The binder covered a largely helical surface of an RGS domain-containing protein from Rhizophagus clarus. This surface ran from a loop near the N terminus, across a patch of aromatic and aliphatic side chains edged by glutamates, to the C-terminal helix.

Target sequence, which may be one domain of the protein: MTSSSSVSFPVLVEVVQKYNTEGLIKFLRNEETLKEIHFNKTFFKRLYDEEIMGHLFLKLTRQEFREFRMKIRPALELEEFVENLSMYNNYEQVFLH

Starting minibinder, 83 residues: GLTPSEKAKRAVIKEALRRAKKIENEKMLKVAGSREKAEELQLESFSVLMKMKKAYERADAAGGSEEDFLRISEKYVKEMEAL

Predicted complex (target, then binder):
Amino acid sequence: MTSSSSVSFPVLVEVVQKYNTEGLIKFLRNEETLKEIHFNKTFFKRLYDEEIMGHLFLKLTRQEFREFRMKIRPALELEEFVENLSMYNNYEQVFLH
Amino acid sequence: GLTPSEKAKRAVIKEALRRAKKIENEKMLKVAGSREKAEELQLESFSVLMKMKKAYERADAAGGSEEDFLRISEKYVKEMEAL
């Protein structure tokens, strides 16, 4: 987020919050940093069946991802990704603690 | 306590983030008239920075040096410039 006085720039988390389920799935499929999670077809089917949209997805934790039948390590990685996305406007917090 | 090596690596990261933020701000000003393009830039910038973060983490786990962190910084700052 810029501190410029000219225009208001989008907040990344708000962009994702507005996704419908189709948009959310496209985002997850295209994200390079999530490719090693190897989302199975059942995971995306659950997102469709439960009508999980961006705003709800951003509130899910590793426990909910486990209930979608993700293994432990992928579920933790996805939880971390969601946390990083939510904190993105503070780069140092994401990188340094 | 942080060791001198840890302090040096954190300094490299902070400088890379400063450069990346500057690049992102400059690009955002050029697309300020289009909310859609600004959102795309935010998503692309996020992806580049998350790749950089993972690269630092892998290098650190492998016993990487400050020079390895500098090389990673240059790679991903250039990727930001290319967006």

Binder helix 1 lay against target F9, P10, Y91, F95 and L96, while helix 2 crossed the central patch around target L12, F81 and Y88. Each candidate carried binder mutations made on the best design so far, called the parent, and was compared with it. All structures and outcomes were computed predictions, and none was tested by experiment.

## Candidate 1: Q42D/K51A

Q42D/K51A made the modelled interaction much weaker. On helix 2 of the parent, Q42 had hydrogen bonded to the backbone of target P10, and K51 had formed a salt bridge with target E32. The candidate could not be placed reliably on the target. Aspartate cannot normally donate that hydrogen bond and alanine cannot form a salt bridge, so either mutation may have been responsible.

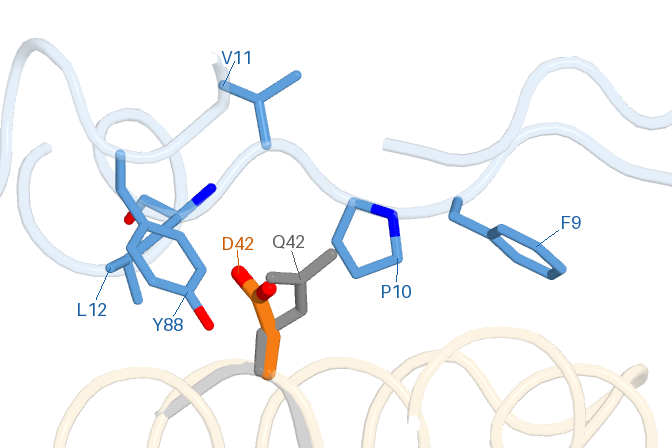
Q42D laid onto the parent's pose near target P10, L12 and Y88, with the old side chain in gray, the new one in orange and target residues in blue. Only one of the repeated predictions is pictured each time, with dashes for its possible hydrogen bonds; the text goes by what most predictions agree on, which may be fewer bonds.

## Candidate 2: F46Y

With F46Y, the modelled interaction became weaker. Binder F46, midway along helix 2, had nestled among target L12, F81, N84, L85 and Y88. The tyrosine variant had no dependable pose, but its added hydroxyl was plausibly hard to accommodate in this mostly nonpolar pocket.

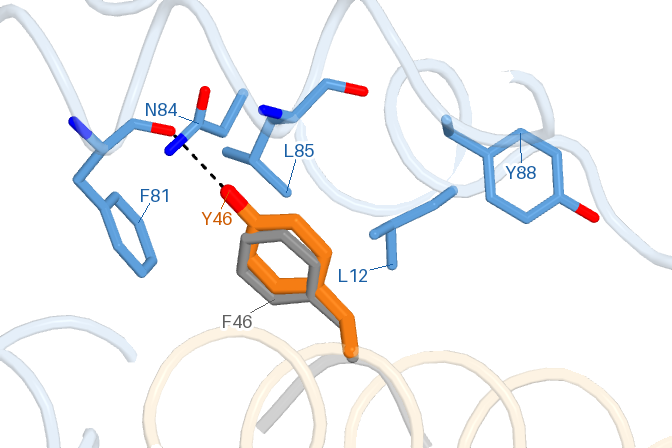
F46Y among target L12, F81, N84, L85 and Y88.

## Candidate 3: L43I

L43I left the modelled interaction essentially unchanged and was not kept. Isoleucine at this helix 2 position touched target L12, V15 and F27, just as leucine had. The two side chains match in size and are both hydrophobic, and moving the branch point apparently mattered little.

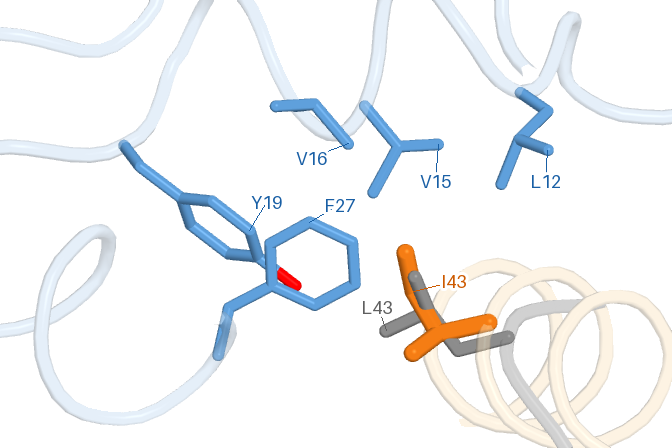
L43I beside target L12, V15 and F27.

## Candidate 4: R35V

R35V made no appreciable difference to the modelled interaction, and the parent was retained. Early in helix 2, binder R35 had rested on target P10, close to the positive charge of target K18. Valine made no consistent contact, and binder L29 also came away from target F9. Relief of charge repulsion may have offset the lost packing.

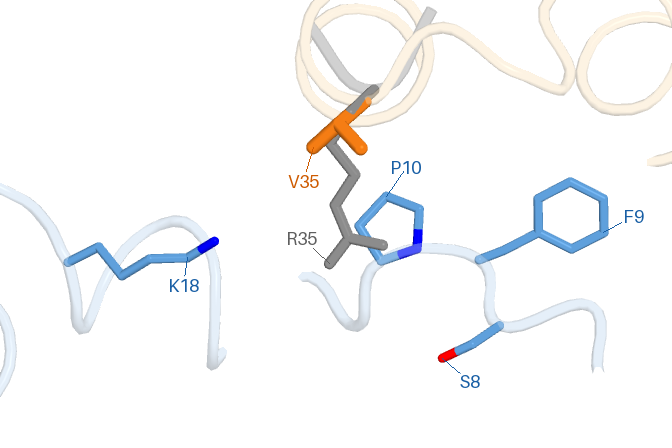
R35V near target S8, F9, P10 and K18.

## Candidate 5: L43V

The modelled interaction grew stronger with L43V, and this candidate became the parent. Where leucine had reached target L12, V15 and F27, valine touched only F27. Binder Q42 gained packing against target L12, while binder M50 lost its packing against target T33 and binder K54 lost its hydrogen bond to that residue's backbone. The shorter side chain may have let helix 2 settle differently, in a way the larger isoleucine had not, although the contacts did not clearly explain the gain.

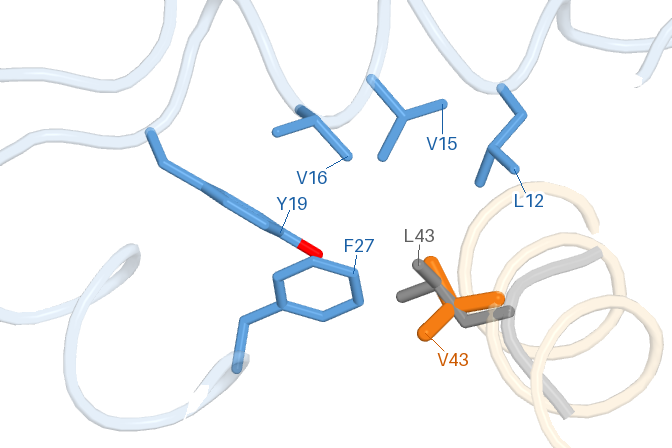
L43V beside target L12, V15 and F27.

## Candidate 6: R35T/K53A

R35T/K53A greatly weakened the modelled interaction. In the parent, R35 had touched target P10, and K53, further along helix 2, had paired with target E80 while lying against target V94 and F95. No reliable bound arrangement emerged for the candidate. Because valine had been tolerated at binder position 35, loss of the lysine seemed the likelier cause, but this pair did not separate the two.

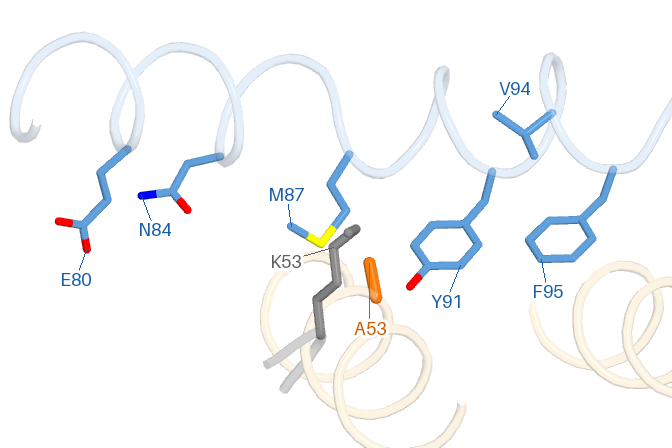
K53A near target E80, N84, V94 and F95.

## Candidate 7: K14P/K53G

A weaker modelled interaction followed from K14P/K53G. Proline in helix 1 preserved the contact of binder K14 with target L96, but binder R10 lost its hydrogen bond and packing there, and binder I13 lost target F95. Glycine at position 53 gave up target E80 and V94 and only grazed F95. Both proline and glycine tend to destabilize helices, so either could have loosened the hold on the target's C-terminal end.

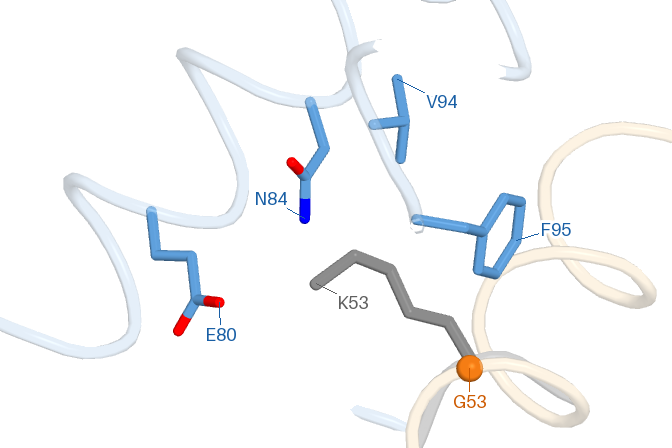
K53G near target E80, N84, V94 and F95.

## Candidate 8: A38M/K54H

After A38M/K54H, both in helix 2, the modelled interaction was about as strong as before, and neither mutation was kept. Methionine added target F9 to the P10 contact made by alanine, and histidine lay against target T33 as lysine had. Binder R35 moved away from target K18 and hydrogen bonded to the backbone of target S8, while helix 1 gained packing with target V7 and E92. These added contacts at the rim brought no evident net benefit.

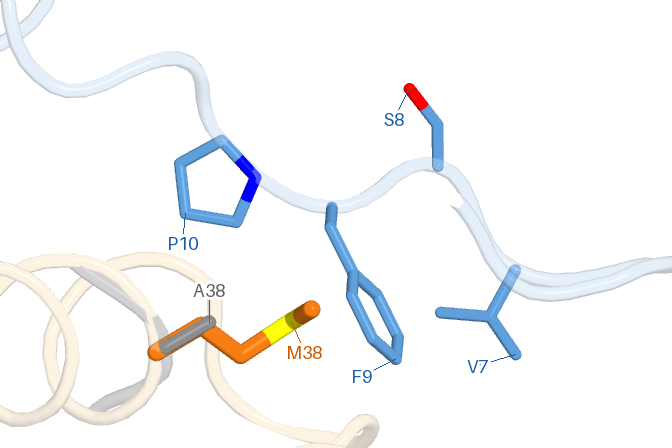
A38M beside target V7, S8, F9 and P10.

## Candidate 9: A38L/L49E

The modelled interaction became far weaker with A38L/L49E. On helix 2 of the parent, A38 had touched target P10, and L49 had sat among the rings of target Y88, Y91 and F95. The candidate's placement was too uncertain to assign contacts. Burying a carboxylate among those rings would probably be costly, although a contribution from the bulkier residue at position 38 could not be excluded.

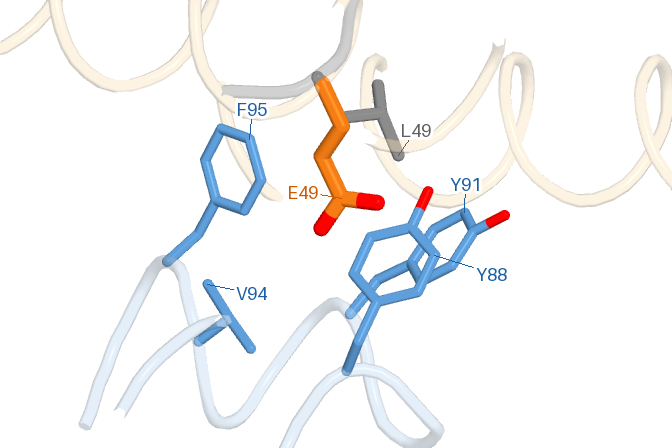
L49E laid onto the parent's pose, with target Y88, Y91, V94 and F95.

## Candidate 10: F46L

F46L weakened the modelled interaction sharply. Binder F46 had occupied the pocket lined by target L12, F81, N84, L85 and Y88, and the leucine variant found no well-defined position on the target. Leucine is hydrophobic but smaller, and it lacks a flat ring. Together with F46Y, this suggested that the pocket needed both the shape and the nonpolar character of phenylalanine.

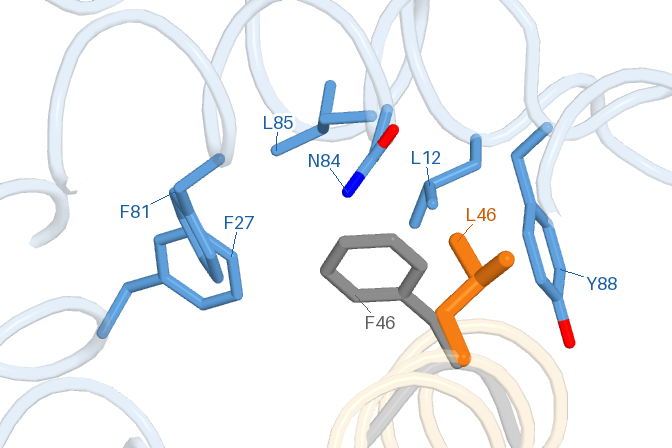
F46L laid onto the parent's pose, with target L12, F27, F81, L85 and Y88.

## Candidate 11: Q42L

Q42L strengthened the modelled interaction and was carried forward with L43V. Glutamine had hydrogen bonded to the backbone of target P10 and touched target L12. Leucine gave up that bond but fitted against target P10, V11, L12 and Y88. Nonpolar packing seemed to be worth more here than the hydrogen bond, a reading also consistent with the poor result of the pair containing Q42D.

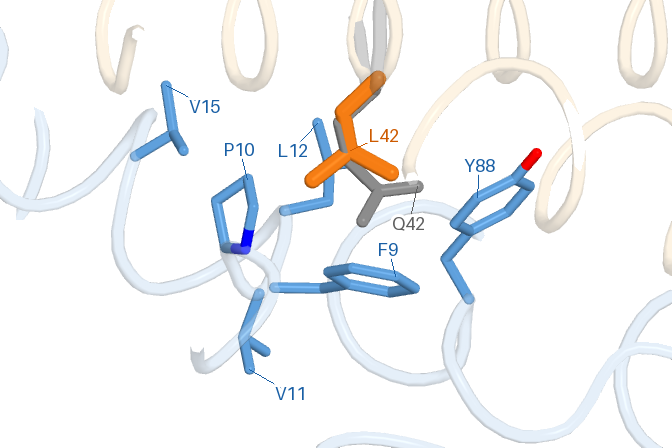
Q42L among target P10, V11, L12 and Y88.

## Candidate 12: M28W

M28W gave a weaker modelled interaction. Near the end of helix 1, methionine had touched target F9, whereas tryptophan spread over target V7, F9 and P10. At the same time, binder L29 lost target F9 and binder R35 lost target P10. The large indole may have displaced its neighbours from the loop, costing more than it added.

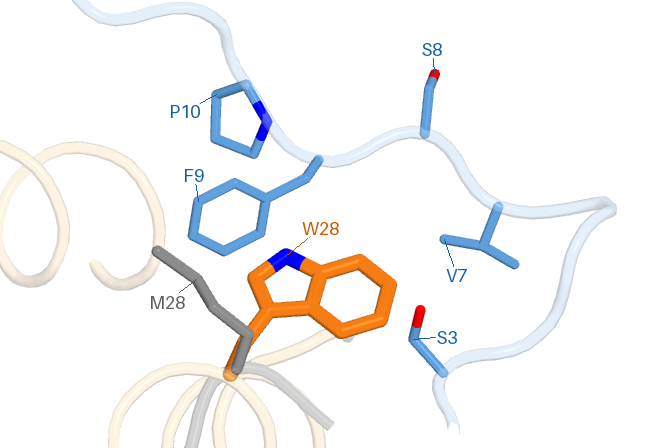
M28W beside target V7, F9 and P10.

## Candidate 13: R35E

With R35E, the modelled interaction weakened. In this parent, arginine had hydrogen bonded to the backbone of target S8 and rested on target P10, despite the nearby target K18. Glutamate replaced those contacts with a salt bridge to K18, and binder K51 gained another with target E32. Ion pairs near solvent often contribute little, and these may not have made up for the lost hold on the loop.

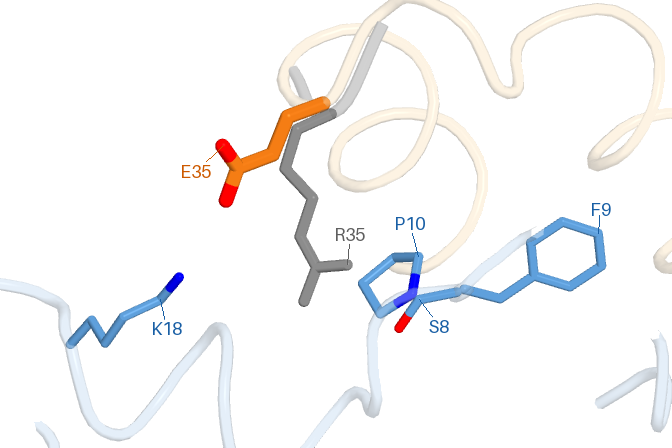
R35E near target S8, P10 and K18.

## Candidate 14: E24Q/M28I

The helix 1 pair E24Q/M28I made the modelled interaction weaker. The hydrogen bond from binder position 24 switched from target Y91 to Y88, and isoleucine kept methionine's contact with target F9. Binder F46 also gained packing with target N84, and binder K51 paired with target E32. These contacts did not explain the decline, and neither mutation was tested alone.

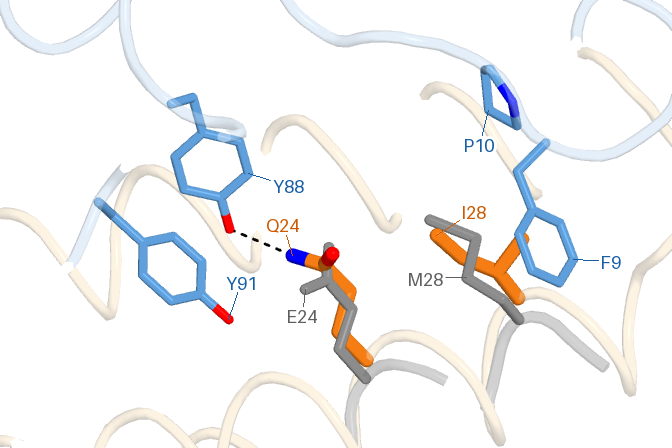
E24Q/M28I with target F9, P10, Y88 and Y91.

## Candidate 15: M50F

The modelled interaction was weaker with M50F. On helix 2, methionine had touched target N84 and V94, while phenylalanine reached target T33, E80, F81 and N84. Binder K54 lost target T33, although binder E24, F46 and K51 gained contacts. A rigid ring may have suited this partly polar site less well than flexible methionine did.

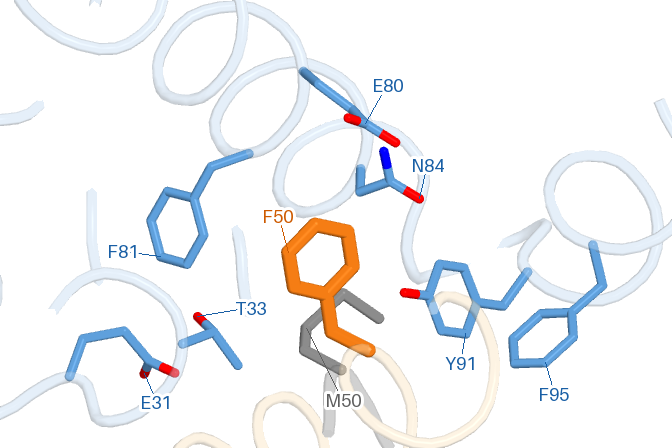
M50F among target T33, E80, F81 and N84.

## Candidate 16: L49Y/K51R

L49Y/K51R produced a stronger modelled interaction, and both mutations passed into the parent. Tyrosine retained leucine's contacts with target Y88, Y91 and F95 and added packing and a hydrogen bond with target N84. Arginine lay against target E32 and T33, as lysine had. Nearby, binder F46 gained target N84, binder M50 gained target F81, and binder E24 switched from target Y91 to Y88, while binder M52 and K53 lost target F95 and V94, respectively. The contacts pointed to the tyrosine, which offers both an aromatic face and a polar tip, but its effect was not isolated.

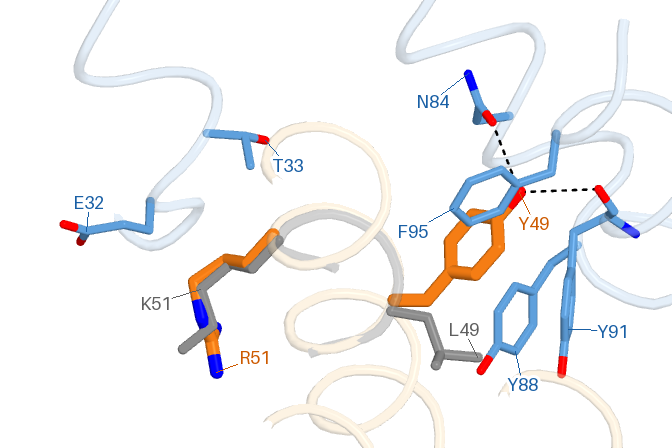
L49Y/K51R with target E32, T33, N84, Y88, Y91 and F95.

## Candidate 17: K53A

K53A alone left the modelled interaction much weaker. Lysine had formed a salt bridge with target E80 and lain along target N84 and F95, whereas alanine kept only F95. The hydrogen bond from binder Y49 to target N84 disappeared, as did the packing of binder M50 with target F81 and of binder M28 with target P10. New contacts, including a salt bridge from binder R58 to target E36, did not compensate. The lysine probably both matched the target's charge and steadied neighbouring contacts, in keeping with the decline of both earlier candidates that lacked it.

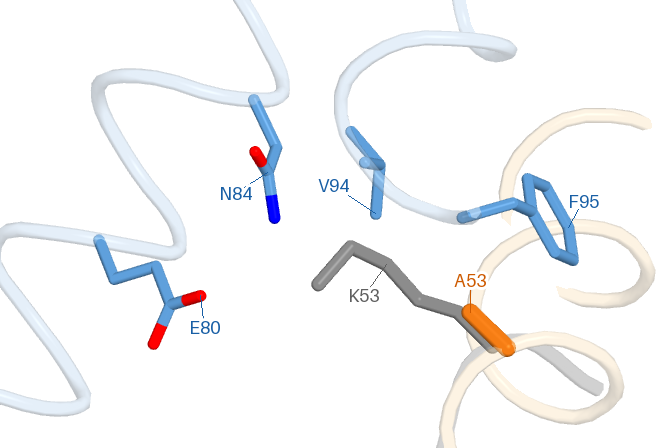
K53A beside target E80, N84, V94 and F95.

## Final design and target preferences

The best design was candidate 16, which carried Q42L/L43V/L49Y/K51R. Its modelled interaction was far stronger than that of the starting design, and its interface was predicted with confidence.

Final sequence: GLTPSEKAKRAVIKEALRRAKKIENEKMLKVAGSREKAEELLVESFSVYMRMKKAYERADAAGGSEEDFLRISEKYVKEMEAL

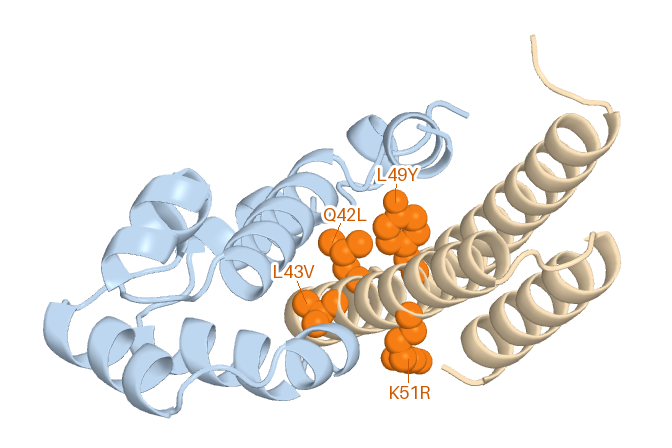
The final complex, with the target in pale blue, the binder in pale orange and side chains that differ from the start as orange spheres.

The predictions favored a hydrophobic core on binder helix 2. This meant phenylalanine at position 46 for the pocket around target L12, F81 and L85, leucine at 42 against target P10 to L12, and the smaller valine at 43 against target F27. Tyrosine at binder position 49, tested only alongside arginine at 51, appeared to suit target N84 and the surrounding aromatic rings. Beside this core, the predictions favored lysine at 53 opposite target E80 and methionine over phenylalanine at 50, with binder R10, I13 and L17 covering the target's C-terminal helix.

The predictions disfavored tyrosine or leucine at binder position 46, removal of the lysine at 53, tryptophan at 28 and glutamate at 35. Acidic residues at 42 or 49, proline at 14 and the E24Q/M28I combination also looked unfavorable, although that evidence came only from paired mutations. Extra contacts or salt bridges at the rim did not by themselves signal a stronger modelled interaction.